# Fitting a nanobody to the helical face of a MafI family immunity protein

This site on a MafI family immunity protein mixes two kinds of chemistry. Its helices expose leucine, isoleucine and threonine among acidic side chains and lysines, so a nanobody has to cover nonpolar surface without stranding the neighbouring charges away from water or a partner. All structures and binding effects here are computed, not measured.

Target sequence: MMVLKIDESKLLTDMYSDEYFPNHLVDKLKSILLTACKEIESQKPKKLEELYTITCQATELINDLQGEFEESDSEIETVARDDIVSSFEYIATMYGFTNADLEELVATRDW

Starting nanobody: QVQLVESGGGLAKPGGSLRLSCVATGTFRFIIAMGWYRQAPGKDRELVAEIFITRKTYYADSVKGRFTISRDDAKNAVYLQMSDLKSEDTAVYYCNIWPLPDRGRRLKLNKYWGQGTRVTVSS

This is the structural model for those sequences.
Amino acid sequence: MMVLKIDESKLLTDMYSDEYFPNHLVDKLKSILLTACKEIESQKPKKLEELYTITCQATELINDLQGEFEESDSEIETVARDDIVSSFEYIATMYGFTNADLEELVATRDW
Amino acid sequence: QVQLVESGGGLAKPGGSLRLSCVATGTFRFIIAMGWYRQAPGKDRELVAEIFITRKTYYADSVKGRFTISRDDAKNAVYLQMSDLKSEDTAVYYCNIWPLPDRGRRLKLNKYWGQGTRVTVSS
Repeated sequence: MMVLKIDESKLLTDMYSDEYFPNHLVDKLKSILLTACKEIESQKPKKLEELYTITCQATELINDLQGEFEESDSEIETVARDDIVSSFEYIATMYGFTNADLEELVATRDW
Repeated sequence: QVQLVESGGGLAKPGGSLRLSCVATGTFRFIIAMGWYRQAPGKDRELVAEIFITRKTYYADSVKGRFTISRDDAKNAVYLQMSDLKSEDTAVYYCNIWPLPDRGRRLKLNKYWGQGTRVTVSS
């Protein structure tokens, strides 16, 4: 399925609307998610395991952003966690993986 | 391993223009973000401009409206078009990239810097 159907305005909407999260850092998160979309387009996963490899690499990059949030007096906390997981769910659904396990999508998180 | 080569620095007069270039080579699949930082003598390194894989751009307030960042993903290159240069733009300019590593390798954010290219704006 084509990535061109991802509506990036649906990504991280709660974080963008909450001033607790600096927009520049939310844009970094969004860039990680869209890079995962480009990886899905490139690798064309056929099994959930292959999808999870891509989303978990994205999750590890998100883990690395925690220090930047902390430096800006922010944190990946409950609002952010929910928003990120919902964004991964949207991505998985749009690429045809409607049976993806949400915990597997972000299995490598430490947030 | 990532290697960055900056070029395009030099001497300019106030009001002049320069175009900086940086080419990245190495083991990565995509570049999530590319950017330019600068460091003047006695000051901390500061972000000048950044461009994401989404093409979203950010500029420091001090350069907004005068500098334009762009990227060429086919060449893994990032450019900084500097116009209306001022003496306070004098600094060593460093490019930086945020790569997506090859699978099974981990790369840290903002760890990949070039040697820098010097820009001098003399009044």

Residues are numbered sequentially along each chain, without an antibody numbering scheme. Each variant is made from and compared with the parent, the best design so far.

## 1. Phe30 to Ala

Binder Phe30, in CDR1, lies against target Thr35, Lys38 and Glu39. Trimming it to alanine is predicted to be helpful, and the variant becomes the parent. Ala30 makes no lasting contact, while binder Glu50 trades a hydrogen bond with target His24 for a salt bridge to Lys28, though it also nears the like-charged Glu68. Binder Arg29 loses some contact. Removing the ring may let the nanobody settle differently.

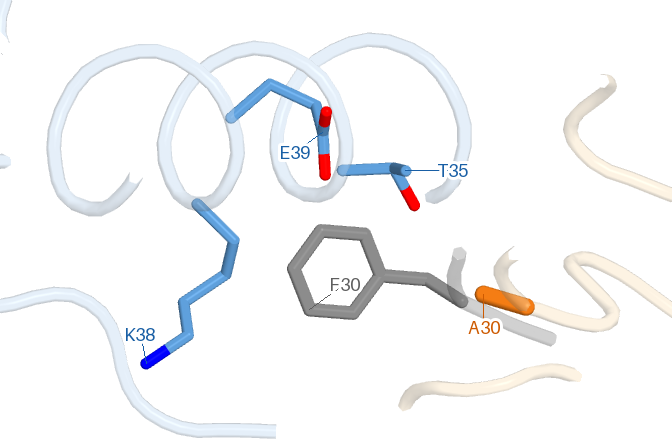
Phe30 to Ala beside target Thr35, Lys38 and Glu39, with the old side chain gray, the new one orange and target residues blue. In every panel, a dashed line is a polar contact in that particular model; the text goes by what most predictions agree on, which may be fewer bonds.

## 2. Ile53 to Tyr

In the parent, Ile53 of CDR2 rests on target Met1. With tyrosine there, predicted affinity falls sharply and the nanobody cannot be placed reliably. The ring may be too bulky for the space.

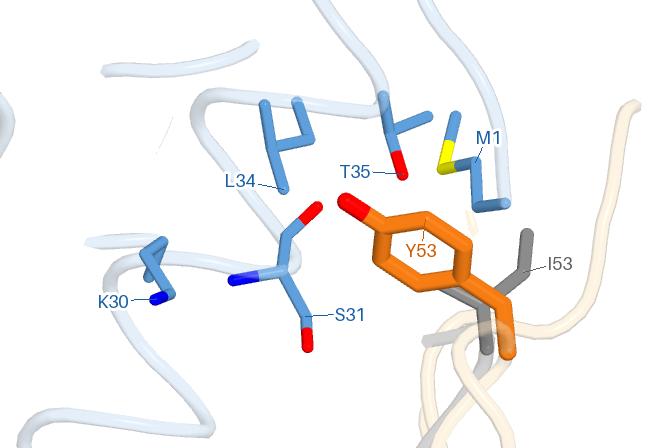
Ile53 to Tyr, overlaid on the parent's pose, with target Met1, Ser31, Leu34 and Thr35.

## 3. Thr54 to Ser

Next along CDR2, Thr54 only grazes target Met1, Ser31 and Leu34. Serine is predicted to be very damaging, leaving the binding geometry uncertain. Such light contacts hardly explain this; perhaps threonine's branched side chain helps shape the loop.

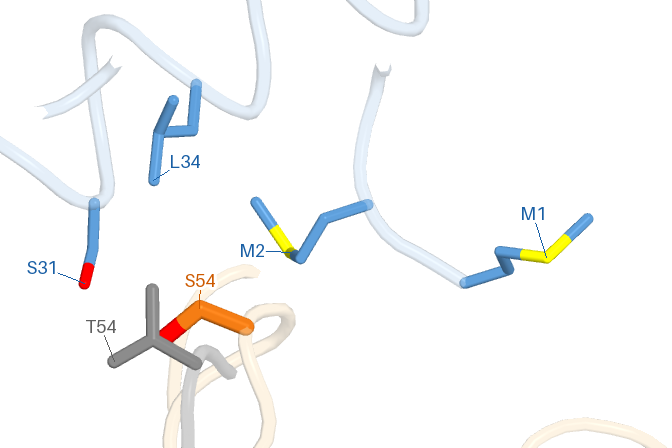
Thr54 to Ser near target Met1, Met2, Ser31 and Leu34.

## 4. Leu107 to Tyr

Leu107, in CDR3, brushes target Asp64. The tyrosine variant underperforms in silico. It gains backbone hydrogen bonds to target Glu60 and, through binder Leu109, to Asp64, but binder Lys111 now sits close to target Lys28. Repulsion between the lysines may outweigh the added contacts.

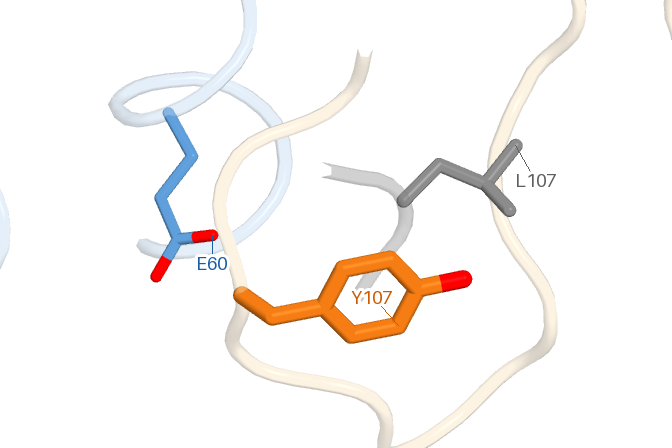
Leu107 to Tyr beside target Glu60, with the parent overlaid on the new pose.

## 5. Lys111 to Arg

Lys111, late in CDR3, leans against target Glu68. Arginine lowers predicted affinity steeply, and no dependable complex emerges. Since the charge is unchanged, the trouble may lie in accommodating the broad, flat guanidinium group.

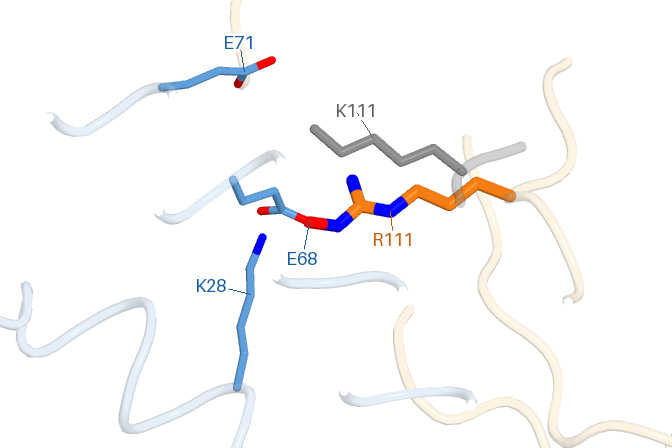
Lys111 to Arg with target Lys28, Glu68 and Glu71.

## 6. Arg55 to Gly

Arg55, in CDR2, has no persistent partner on the target. Glycine is predicted to be advantageous and is carried forward. It makes no contact either, so the interface offers no explanation, although glycine's backbone freedom could ease the CDR2 turn.

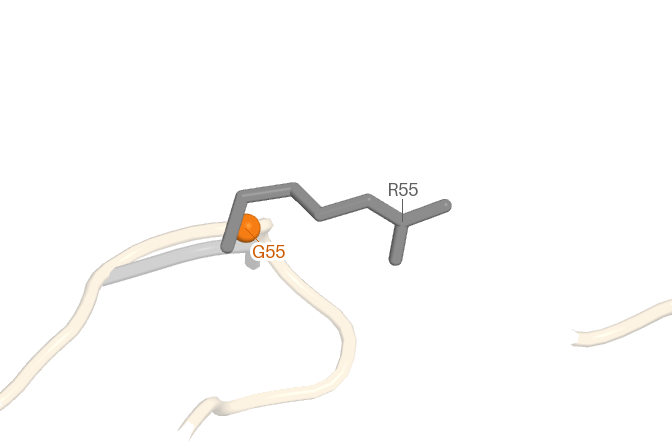
Arg55 to Gly, with no target residue near enough to draw.

## 7. Ile53 to Tyr and Lys108 to Arg

Binder Ile53 still touches target Met1, while Lys108 in CDR3 holds nothing steadily. Together the swaps are predicted to be very harmful, and the model finds no convincing placement. Tyrosine is the likelier cause, given its effect alone on the earlier parent.

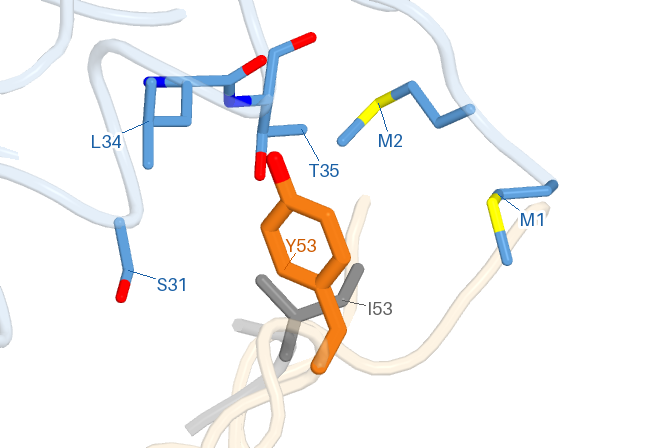
Ile53 to Tyr among target Met1, Met2, Ser31, Leu34 and Thr35.

## 8. Leu100 to Val

Leu100 of CDR3 sits across target Thr35, Glu39 and Gln57. Predicted affinity is much lower with valine. Val100 only skims target Thr35, Gln57 and Leu61, and binder Arg106 loses its salt bridge to target Glu60. One carbon shorter, valine probably lacks the reach to fill this space between helices.

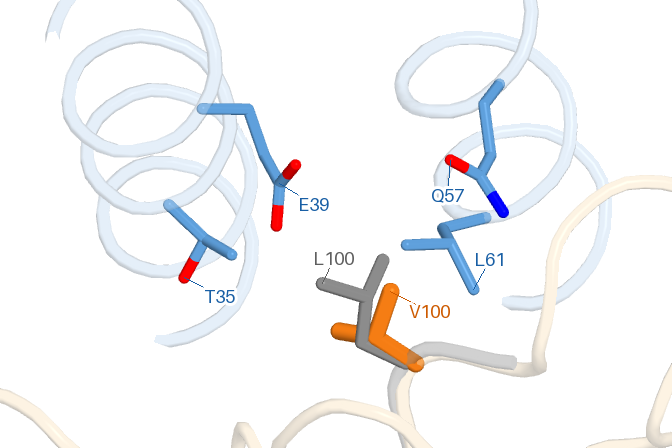
Leu100 to Val facing target Thr35, Glu39, Gln57 and Leu61.

## 9. Ile53 to Tyr

Binder Ile53, against target Met1, is now swapped alone in the parent carrying Gly55. The variant underperforms badly in silico and has no well-defined pose. The nearby glycine apparently does not make room for the ring.

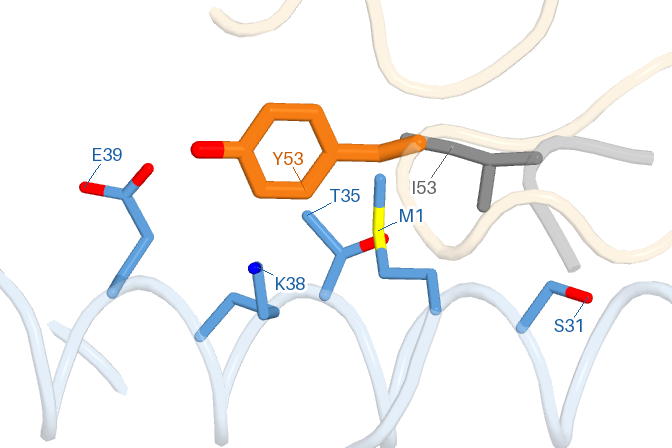
Ile53 to Tyr with target Met1, Ser31, Thr35, Lys38 and Glu39.

## 10. Leu100 to Val and Lys108 to Gly

Within CDR3, Leu100 contacts target Thr35, Glu39 and Gln57, whereas Lys108 has no regular partner. Predicted affinity falls a long way with this pair, and the nanobody's position becomes uncertain. Valine alone is already costly, and glycine does not rescue it.

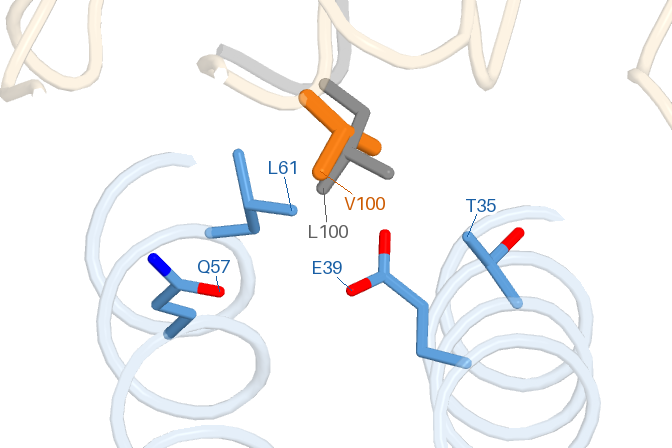
Leu100 to Val beside target Thr35, Glu39, Gln57 and Leu61.

## 11. Phe52 to Ser and Lys111 to Leu

Phe52 in CDR2 covers target Asp27 and Lys28, and binder Lys111 meets target Glu68. The combination is predicted to be severely damaging, with no trustworthy arrangement of the complex. Losing either the aromatic cover or the positive charge near Glu68 could be responsible.

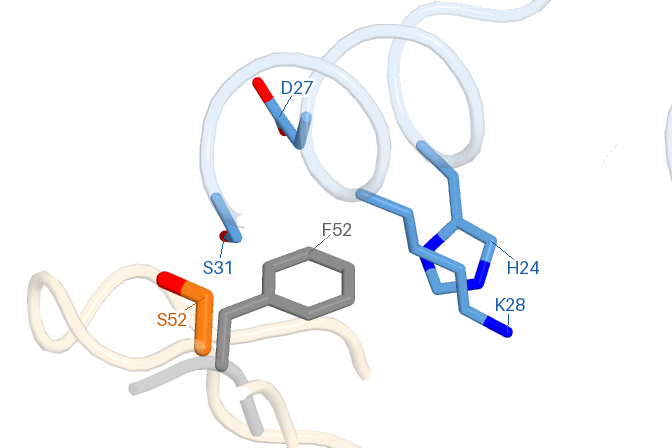
Phe52 to Ser over target His24, Asp27, Lys28 and Ser31.

## 12. Pro101 to Val

Pro101, in CDR3, makes glancing contact with target Gln57. Valine gives far lower predicted affinity and no settled binding mode. So small a contact is unlikely to account for this, which suggests a change in loop conformation.

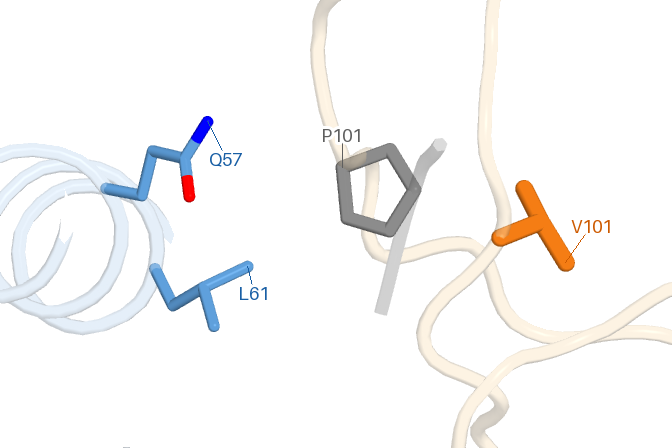
Pro101 to Val near target Gln57 and Leu61.

## 13. Trp98 to Leu and Lys108 to Arg

Trp98 of CDR3 spreads over target Lys28, Ile32, Leu61, Asp64 and Leu65 and hydrogen-bonds to Glu68; binder Lys108 remains unengaged. Predicted affinity rises greatly, and both swaps enter the parent. Leu98 keeps only target Lys28 and Ile32, Arg108 finds no stable partner, and binder Ala33 now reaches target Lys28. A smaller residue at 98 may let the surfaces close together, but this pair alone cannot assign the credit.

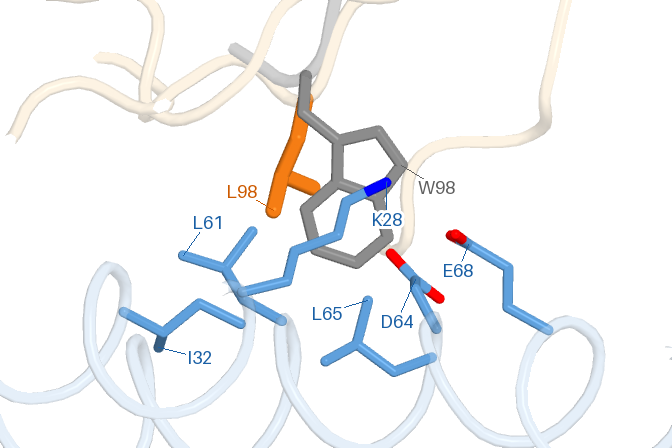
Trp98 to Leu among target Lys28, Ile32, Leu61, Asp64, Leu65 and Glu68.

## 14. Arg108 to Gly

The binder's new Arg108 has no sustained contact with the target. Glycine is predicted to be harmless but no improvement, so the parent keeps arginine. Gly108 lightly touches target Asp64. The preceding gain therefore seems not to require the arginine side chain.

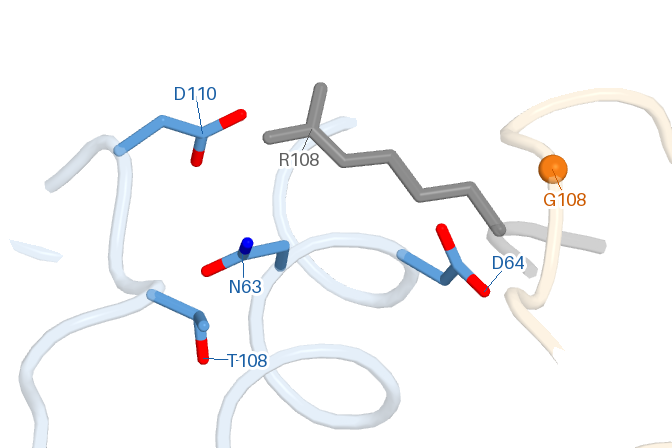
Arg108 to Gly near target Asn63, Asp64, Thr108 and Asp110.

## 15. Ile53 to Glu and Tyr58 to Phe

In CDR2, Ile53 lies on target Met1 and Tyr58 on target His24. The double swap is predicted to be strongly harmful. Both contacts survive, and Glu53 adds a hydrogen bond to target Thr35, so the contacts do not explain the loss. Partly burying a carboxylate could be costly, as could removing the tyrosine hydroxyl.

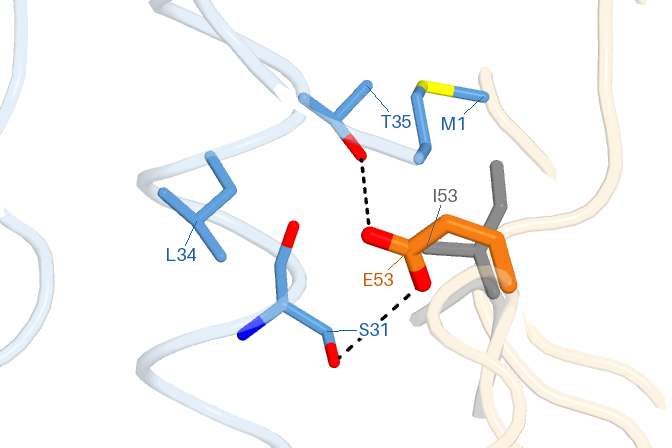
Ile53 to Glu with target Met1, Ser31, Leu34 and Thr35.

## 16. Pro101 to Leu

In this parent, binder Pro101 presses against target Gln57. Leucine is predicted to be tolerated, with no clear gain, and proline stays. Leu101 makes a backbone hydrogen bond to Gln57, while binder Leu100 exchanges target Thr35 for Gln57. Proline thus seems dispensable. Valine's earlier penalty may reflect its branching next to the backbone, or the different parent.

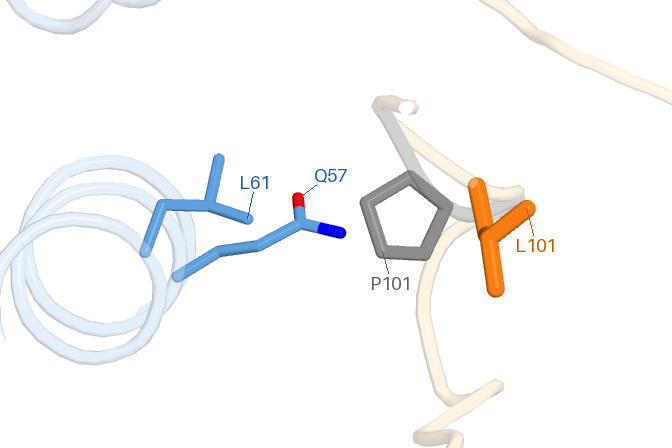
Pro101 to Leu beside target Gln57 and Leu61.

## 17. Ile53 to Leu

Binder Ile53, resting on target Met1, is exchanged for its isomer. Predicted affinity falls heavily. Leu53 loses Met1 and only just reaches target Ser31 and Thr35. With the tyrosine and glutamate variants, this suggests that the position depends on isoleucine's particular shape as well as its nonpolar character.

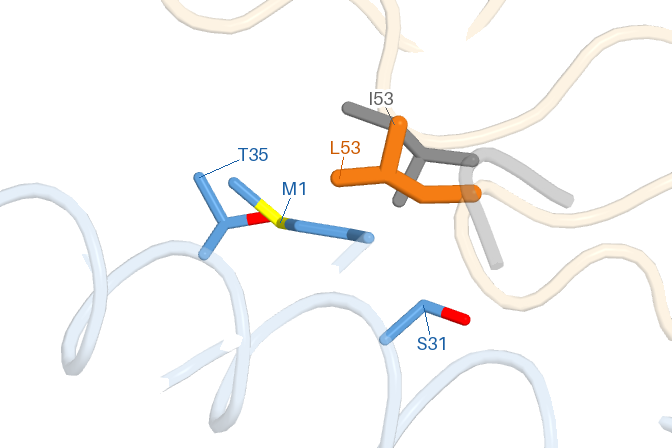
Ile53 to Leu near target Met1, Ser31 and Thr35.

## 18. Ala33 to Asp

Ala33, in CDR1, tucks against target Lys28. The aspartate variant underperforms in silico and is not kept. Asp33 hydrogen-bonds to target Ser31 without forming a salt bridge to the lysine. CDR2 gains contacts, but binder Ile32 parts from target Ile32, and binder Leu98 from target Lys28. The new interactions probably fail to repay that lost packing.

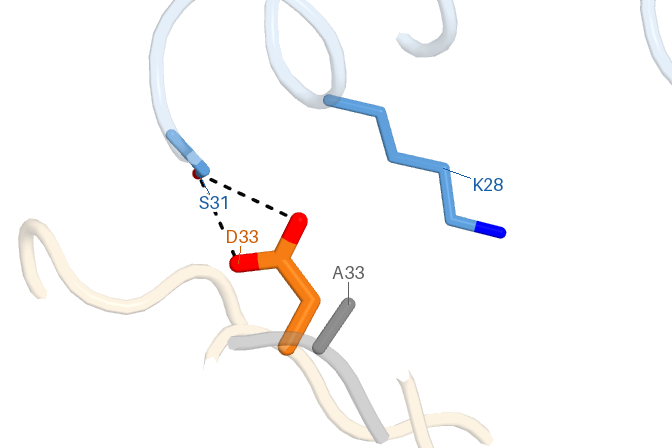
Ala33 to Asp beside target Lys28 and Ser31.

## The resulting design

The best design carries Phe30 to Ala, Arg55 to Gly, Trp98 to Leu and Lys108 to Arg. It far outperforms the starting nanobody in silico, and its interface is modelled with confidence.

Final sequence: QVQLVESGGGLAKPGGSLRLSCVATGTFRAIIAMGWYRQAPGKDRELVAEIFITGKTYYADSVKGRFTISRDDAKNAVYLQMSDLKSEDTAVYYCNILPLPDRGRRLRLNKYWGQGTRVTVSS

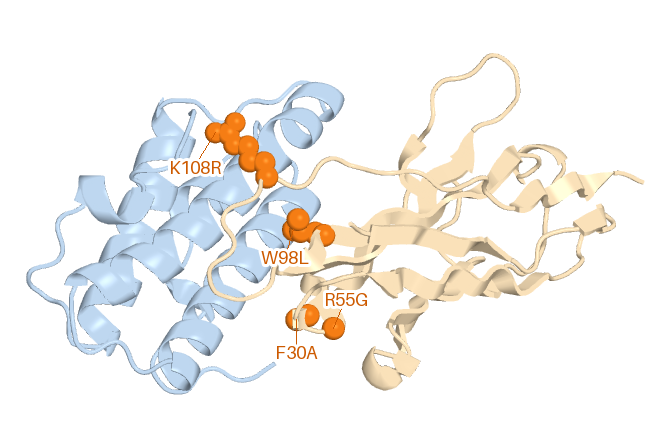
The whole final complex, with the target pale blue, the binder pale orange and side chains that differ from the start as orange spheres.

## What this target wants

The predictions favor a compact nonpolar centre. Binder Ile32, Ala33 and Leu98 cover the patch around target Lys28 and Ile32, while Leu100 has the length to reach target Thr35 and Glu39. In CDR2, they favor keeping branched Ile53 and Thr54, with aromatic Phe52 over target Asp27 and Lys28, and Tyr58 against target His24.

Complementary charges surround this centre. Binder Arg29 and Arg103 pair with target Glu39, binder Lys56 with target Asp27, and binder Glu50 with target Lys28, although no swap tests these directly. Beside target Glu68, lysine is preferred to arginine at binder position 111.

The predictions argue against reshaping binder positions 53 and 54, shortening Leu100, or placing valine at 101 or aspartate at 33. They also give no reason to pursue contacts for their own sake: every improving variant makes a large side chain smaller, while several that add hydrogen bonds have lower predicted affinity.